Refining a minibinder against a STAS/SEC14 domain protein

An arginine lay between a hydrophobic patch and a run of largely polar loops on the target, a STAS/SEC14 domain-containing protein from Flavobacteriaceae. A 69-residue minibinder covered this site with two helices. Every structure and outcome here was computed rather than measured, with effects judged by comparing predicted interfaces.

Target sequence: MGKVLTYPFGKITIYDNYLIAVMNEGVTILPELNDVLENISNDYFSGKNFVYITHRLNSYAVDPNIYFRTSKIENLVGFAVVSGKKIVIDNTDLESVFLSKPFKTYNNLDEAIKWANDLCES

Starting binder: GEEEREKLLEKMRKIAYYNFKLNQSVGNPEKVFRSIAKILRRLAKDEGIDISEEEIERIVSEALEKVQQ

Modelled complex:
């Protein structure tokens, strides 16, 4: 069981090589989340790599400029989105605008966790 | 300038499309629509480029239609 951190925008659960974020229904995720992620990196992942996993259980919007800042956290080595069976994102479009790090989509949490552990072992 | 304005509009289209794609499986487009518009308004303000509310809403509407095709 990971450590649960509760925020107005949602919950973040901390594990050894990844965190899992579940955002609340109807929130707009803005650049202030970067401050939270920087603190989490320093407080829980000092000296090791980790993966950001978002488990999309609710509808919410993200300002993708957050990914530009989040990509500058050196030990955050990848991003995963987990949502039911229907999410299809062209990573080329996302990378061409907002990301410099690996970005993956999965339809179940176990696959994202496996990828996160594999990426952090490298 | 005109080149900067067109680059911003293209970025807005990509941002709107991205958000609707990420929310396809959850099925609450009405809530995401207004949040996307808010993000685009902030982006225009931060760039110092005047984009009307009507144009922002058109960008968001067209992105939603594209995702639903």
């Amino acid at each position: 069981m990971g450590k649960v951190l509760t925020y107005p925008f949602g919950k973040i659960t901390i594990y050894d090589n990844y965190l899992i974020a579940v955002m609340n229904e109807g929130v707009t995720i803005l650049p202030e989340l970067n401050d939270v992620l920087e603190n989490i990196s320093n407080d829980y992942f000092s000296g090791k790599n980790f993966v950001y996993i978002t488990h999309r259980l609710n509808s919410y919007a993200v300002d993708p400029n957050i990914y530009f800042r989040t990509s500058k956290i050196e030990n955050l080595v990848g991003f995963a989105v987990v949502s039911g069976k229907k999410i299809v994102i062209d990573n080329t479009d996302l990378e061409s605008v907002f990301l410099s790090k690996p970005f993956k989509t999965y339809n179940n949490l176990d696959e994202a966790i496996k990828w996160a552990n594999d990426l952090c072992e490298s | 300038g005109e080149e900067e304005r067109e680059k911003l509009l293209e970025k807005m289209r990509k941002i709107a499309y991205y958000n609707f794609k990420l929310n396809q499986s959850v099925g609450n487009p009405e809530k995401v629509f207004r949040s996307i518009a808010k993000i685009l308004r902030r982006l225009a303000k931060d760039e110092g480029i005047d984009i009307s509310e009507e144009e922002i809403e058109r960008i968001v509407s067209e992105a939603l239609e594209k995702v639903q095709q």

Each trial altered the current lead, the best binder up to that point. The first changed Ile15 to Leu and Asn28 to Met. Ile15, in helix 1, rested against target Pro64 and Phe98, while the loop residue Asn28 grazed target Ser59. The pair was predicted to weaken binding. Leu15 kept both partners, Met28 found no stable contact, and binder Lys31 lost its salt bridge to target Glu25, although some packing was gained nearby. These mixed changes singled out neither replacement.

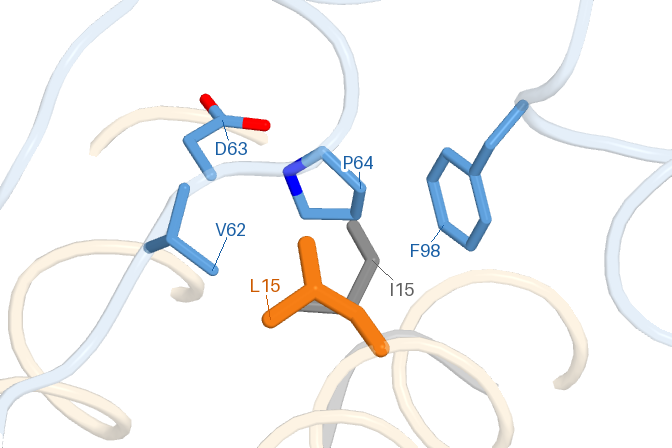
Ile15 to Leu near target Pro64 and Phe98, with the old side chain gray, the new one orange and target residues blue. The close-ups each come from a single predicted structure, whose polar contacts are dashed; the description keeps to bonds found in a majority of the models.

The second trial changed Lys21 to Met and Lys31 to Arg. Lys21, in helix 1, brushed target Ile87 and Val88, and Lys31, in helix 2, paired with target Glu25. The variant came out about level in the prediction and was not kept. Met21 settled against Val88, while Arg31 preserved the salt bridge and reached target Ser59, but the extra packing brought no evident benefit.

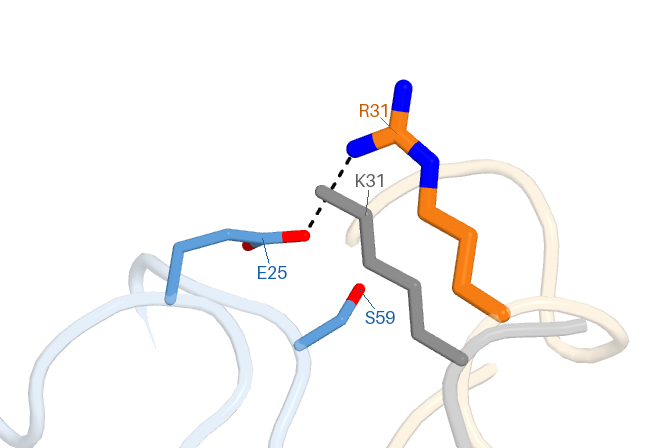
Lys31 to Arg beside target Glu25 and Ser59.

The third trial combined Asn23 to Gln with Val32 to Trp. Asn23, in helix 1, hydrogen-bonded to target Arg56 and the backbone of target Tyr60, while Val32, in helix 2, lay against target Ser59 and Tyr60. The variant fell far behind in the prediction and could not be placed reliably on the target. Two larger side chains facing the same loop may have crowded it.

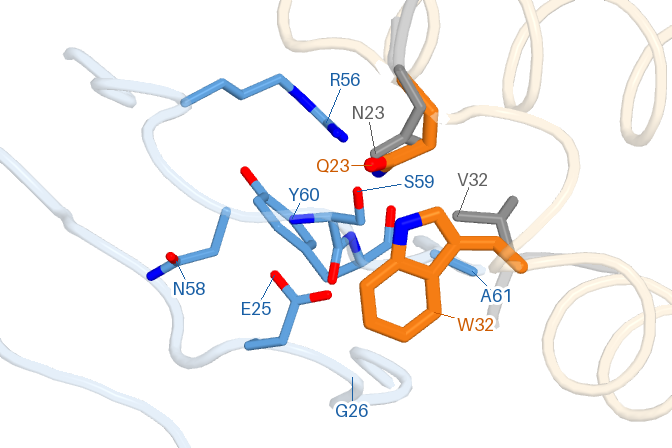
Asn23 to Gln and Val32 to Trp, overlaid on the lead's pose near target Arg56, Ser59 and Tyr60.

The fourth trial changed Tyr18 to Gln and Leu22 to Met in helix 1. Tyr18 contacted target Pro64, Tyr67 and Leu94, with a hydrogen bond to Tyr67, and Leu22 nestled against target Arg56, Ile87 and Ile89. Binding was predicted to weaken greatly, and no dependable complex emerged. Removing an aromatic ring from a hydrophobic patch was a plausible cause, though the flexible methionine may have contributed.

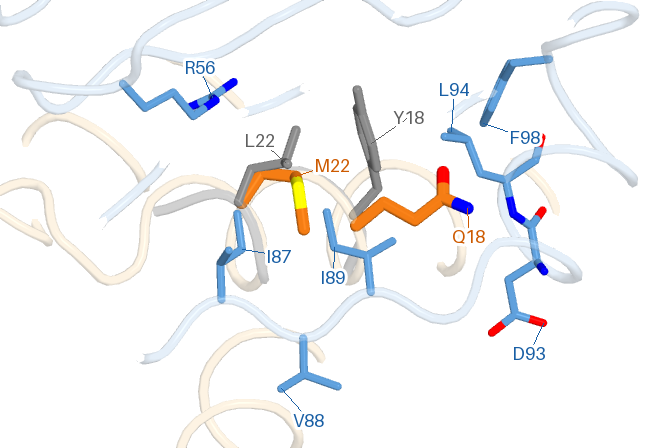
Tyr18 to Gln and Leu22 to Met, overlaid on the lead's pose near target Arg56, Ile87, Ile89 and Leu94.

The fifth trial paired Lys14 to Leu with Leu22 to Gly. Lys14, in helix 1, only skimmed target Val97, whereas Leu22 met the target's arginine and two isoleucines. This design came out behind in the prediction. Leu14 grazed target Leu94, Gly22 offered only a backbone hydrogen bond to target Arg56, and binder Asn23 lost its bond to that arginine. The missing leucine packing at position 22 was probably the main cost.

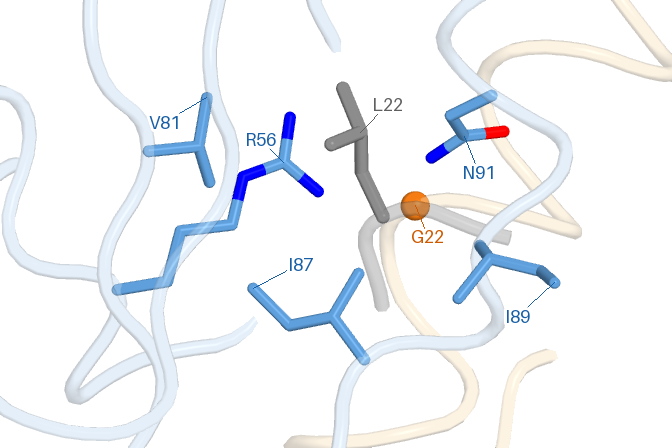
Leu22 to Gly beside target Arg56, Ile87 and Ile89.

The sixth trial made one replacement in helix 2, Ser35 to Asp, where the serine hydrogen-bonded to target Thr28. It was predicted to weaken binding sharply, leaving the binder's placement uncertain. A carboxylate is costly to withdraw from water, and this part of the target may have offered too little compensation.

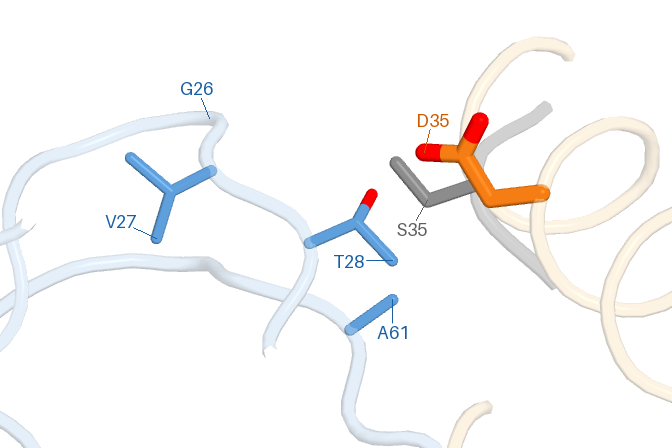
Ser35 to Asp near target Gly26, Thr28 and Ala61.

The seventh trial changed Leu22 to His and Lys31 to Glu, altering the contact with target Arg56, Ile87 and Ile89 and the salt bridge to target Glu25. The variant came out far behind in the prediction, without a trustworthy bound arrangement. A polar ring among isoleucines, an acid facing another acid, or both could have been responsible.

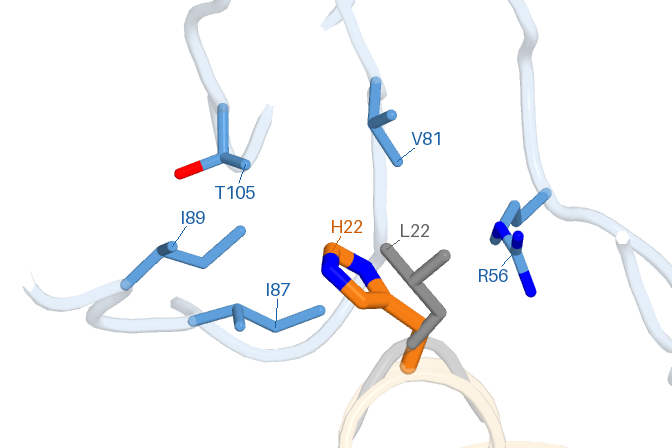
Leu22 to His among target Arg56, Val81, Ile87 and Ile89.

The eighth trial changed Lys14 to Glu and Asn28 to Ser, at positions that lightly touched target Val97 and Ser59, respectively. Predicted binding was essentially unchanged, and the current lead stayed. Glu14 brushed target Leu94 and Ser28 still brushed Ser59, suggesting that neither the old nor the new side chains contributed much.

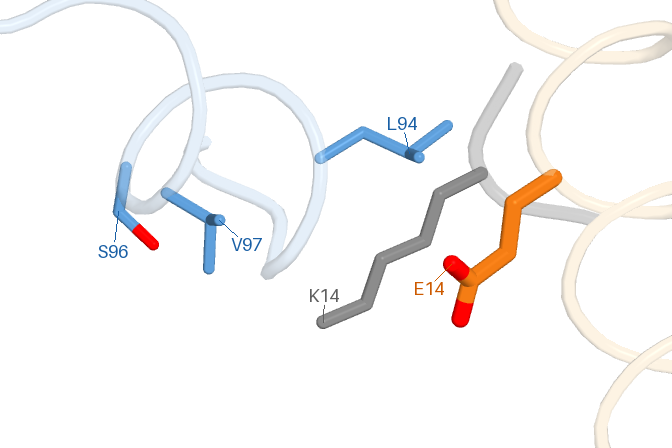
Lys14 to Glu near target Leu94 and Val97.

The ninth trial combined Ser25 to Asn, in helix 1, with Ser35 to Thr. These serines hydrogen-bonded to target Ser83 and Thr28, respectively. The pair was predicted to weaken binding severely, and no reliable contacts could be read. The longer asparagine or the branched threonine may have fitted poorly, but their effects could not be separated.

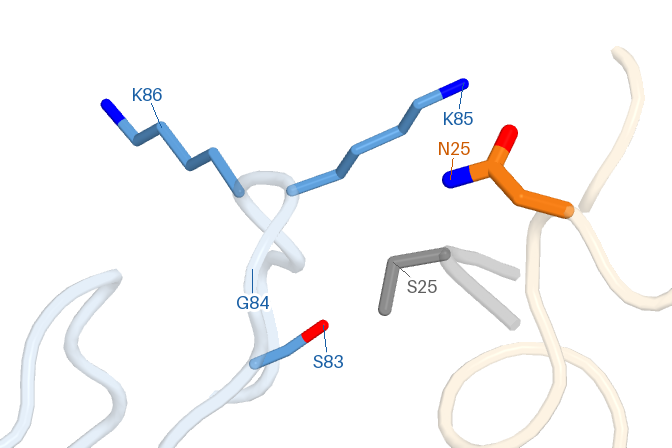
Ser25 to Asn beside target Ser83 and Lys85.

The tenth trial changed Leu43 to Ile in helix 2, where the leucine just reached target Asn65. The prediction was about even, and the replacement was not adopted. Ile43 made only glancing contact with target Asp63 and Asn65, and binder Asn23 lost its hydrogen bond to target Arg56. One hydrocarbon apparently served these polar neighbors no better than the other.

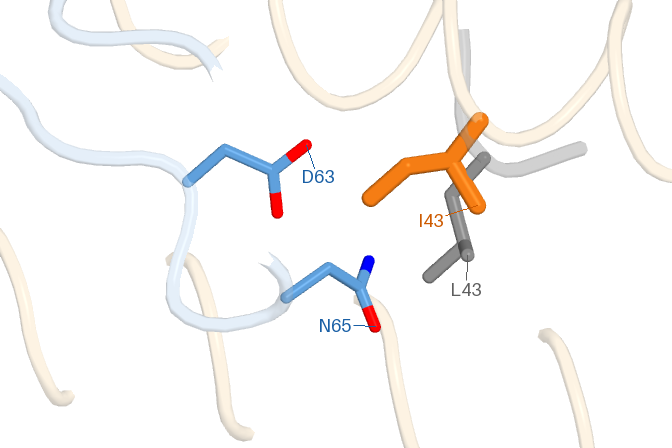
Leu43 to Ile near target Asp63 and Asn65.

The eleventh trial changed Ile15 to Phe and Lys31 to Met. The isoleucine sat against target Pro64 and Phe98, and the lysine paired with target Glu25. The design fell well behind in the prediction, with no convincing placement. The ring may have been too bulky, and methionine could not supply the lysine's charge.

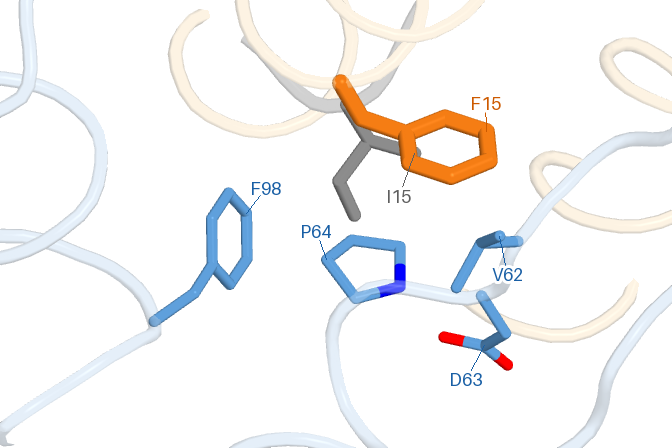
Ile15 to Phe beside target Pro64 and Phe98.

The twelfth trial changed Ile36 to Lys, at a helix 2 position that scarcely met target Ala61. Binding was predicted to weaken greatly, and the complex became uncertain. So slight a contact did not explain the result; the isoleucine may instead have supported the binder's own fold.

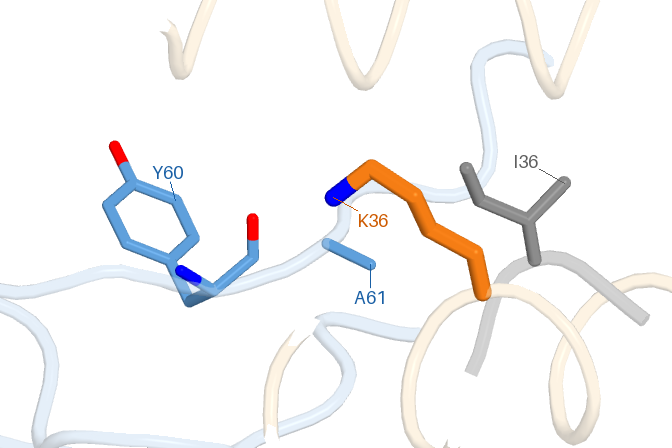
Ile36 to Lys near target Tyr60 and Ala61.

The thirteenth trial joined Ile15 to Val with Ile39 to Tyr. Ile15 touched target Pro64 and Phe98, while Ile39, in helix 2, fitted against target Thr28, Ala61, Val62 and Asp63. The variant came out far behind in the prediction and had no well-defined binding position. Tyrosine may have overfilled a snug space, while valine may have left a gap.

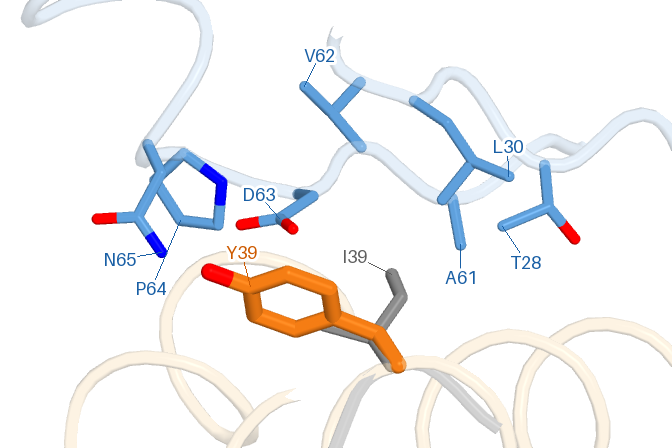
Ile39 to Tyr, overlaid on the lead's pose near target Thr28, Ala61, Val62 and Asp63.

The fourteenth trial changed Lys14 to Leu and Val26 to Leu in helix 1. Lys14 skimmed target Val97, and Val26 rested on target Asn58. The pair was predicted to strengthen binding and became the current lead. Leu14 now met target Phe98, Leu26 spanned target Leu57, Asn58 and Ser59, and binder Tyr18 gained contact with target Val62, although the salt bridge from binder Lys31 was lost. Broader packing probably explained the gain. Leu14 had also appeared in the fifth trial, alongside Gly22, and neither leucine was tested alone.

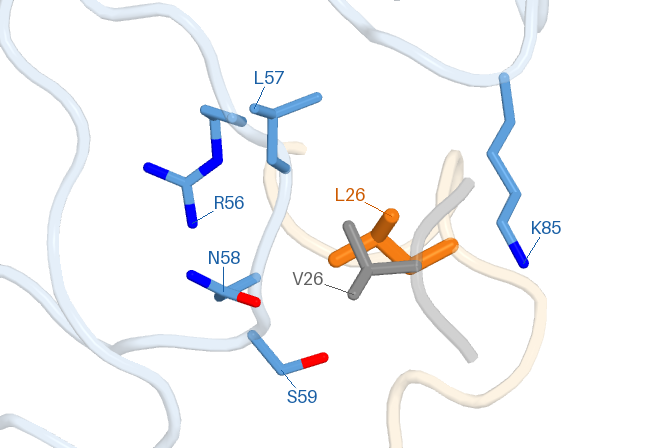
Val26 to Leu beside target Leu57, Asn58 and Ser59.

The fifteenth trial changed Tyr18 to Phe and Ser35 to Asn. In the current lead, Tyr18 lay against target Val62, Pro64, Tyr67 and Leu94 and hydrogen-bonded to Tyr67, while Ser35 only grazed target Gly26, Thr28 and Ala61. The variant came out ahead in the prediction, and both replacements were carried forward.

Phe18 gave up the hydrogen bond and the Val62 contact but reached target Ile89 and Phe103. Asn35 hydrogen-bonded to Thr28 and the Gly26 backbone and leaned on Ala61. Binder Lys31 regained its salt bridge, while binder Leu26 lost touch with target Leu57. Either replacement could have helped: a ring without a hydroxyl suits hydrophobic surroundings, and a neutral amide, unlike the aspartate tried earlier, can donate hydrogen bonds.

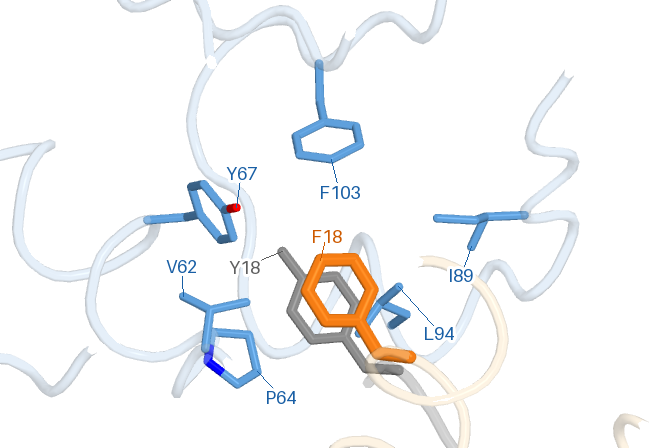
Tyr18 to Phe among target Pro64, Tyr67, Ile89, Leu94 and Phe103.

The sixteenth trial changed only Lys31 to Leu, at the salt bridge with target Glu25. It was predicted to weaken binding greatly and was dropped. Leu31 lay against target Glu25 and Gly26, and binder Val32 lost its contacts with target Ser59 and Tyr60. Binder Leu26 traded target Ser59 for Leu57, and binder Asn28 gained a hydrogen bond to Glu25. Since the fourteenth trial had advanced without the salt bridge, the disturbed packing probably mattered alongside the lost charge.

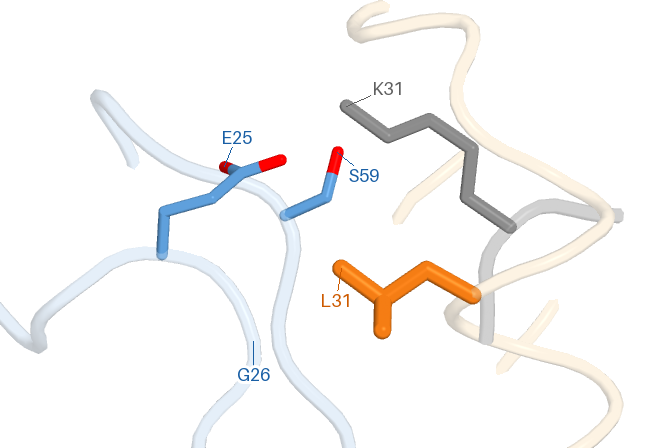
Lys31 to Leu near target Glu25, Gly26 and Ser59.

The seventeenth trial changed Leu43 to Asn, where the leucine still made only marginal contact with target Asn65. The design came out ahead in the prediction and became the current lead. Asn43 hydrogen-bonded to target Asp63 and Asn65, and binder Leu26 recovered its contact with target Leu57. The amide apparently satisfied polar partners that neither leucine nor isoleucine could.

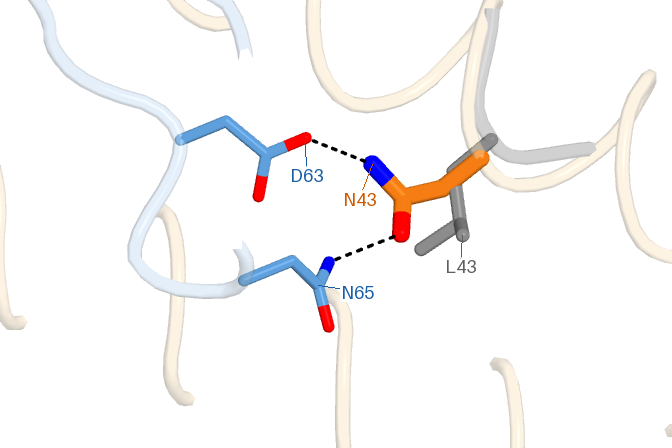
Leu43 to Asn beside target Asp63 and Asn65.

This design was the best overall and came out far ahead of the start in the prediction, with a confidently modelled interface. It carried Lys14 to Leu, Tyr18 to Phe, Val26 to Leu, Ser35 to Asn and Leu43 to Asn.

Final binder: GEEEREKLLEKMRLIAYFNFKLNQSLGNPEKVFRNIAKILRRNAKDEGIDISEEEIERIVSEALEKVQQ

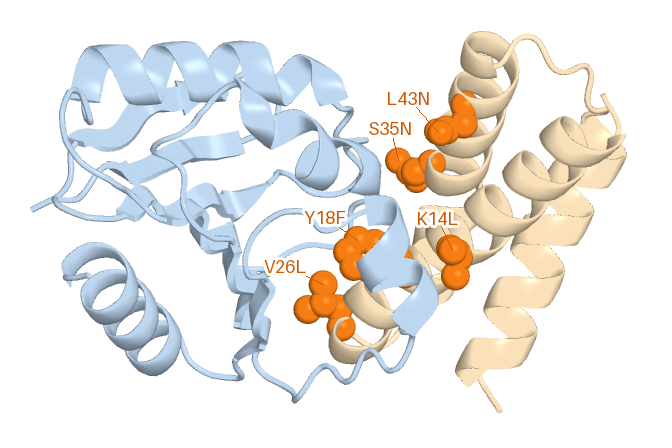
The final complex, with the target pale blue, the binder pale orange and side chains that differ from the start as orange spheres.

Along binder helix 1, the predictions favored hydrophobic side chains: Leu14, Ile15 and Phe18 over the patch around target Pro64, Leu94 and Phe98, Leu22 against target Arg56 and Ile87, and Leu26 along target Leu57 to Ser59. Among them, binder Asn19 and Asn23 hydrogen-bonded to the target backbone, with Asn23 also holding Arg56, and binder Ser25 bonded to target Ser83. Along helix 2, they favored lysine or arginine at 31 opposite target Glu25, compact hydrophobic residues at 32, 36 and 39, and neutral amides at 35 and 43 facing the target's polar loops.

The clearest things to avoid, each tested alone, were aspartate at binder position 35, lysine at 36 and leucine at 31. Paired replacements gave less direct evidence against larger residues at 23 and 25, aromatic bulk at 15, 32 and 39, loss of the ring at 18, and departure from leucine at 22.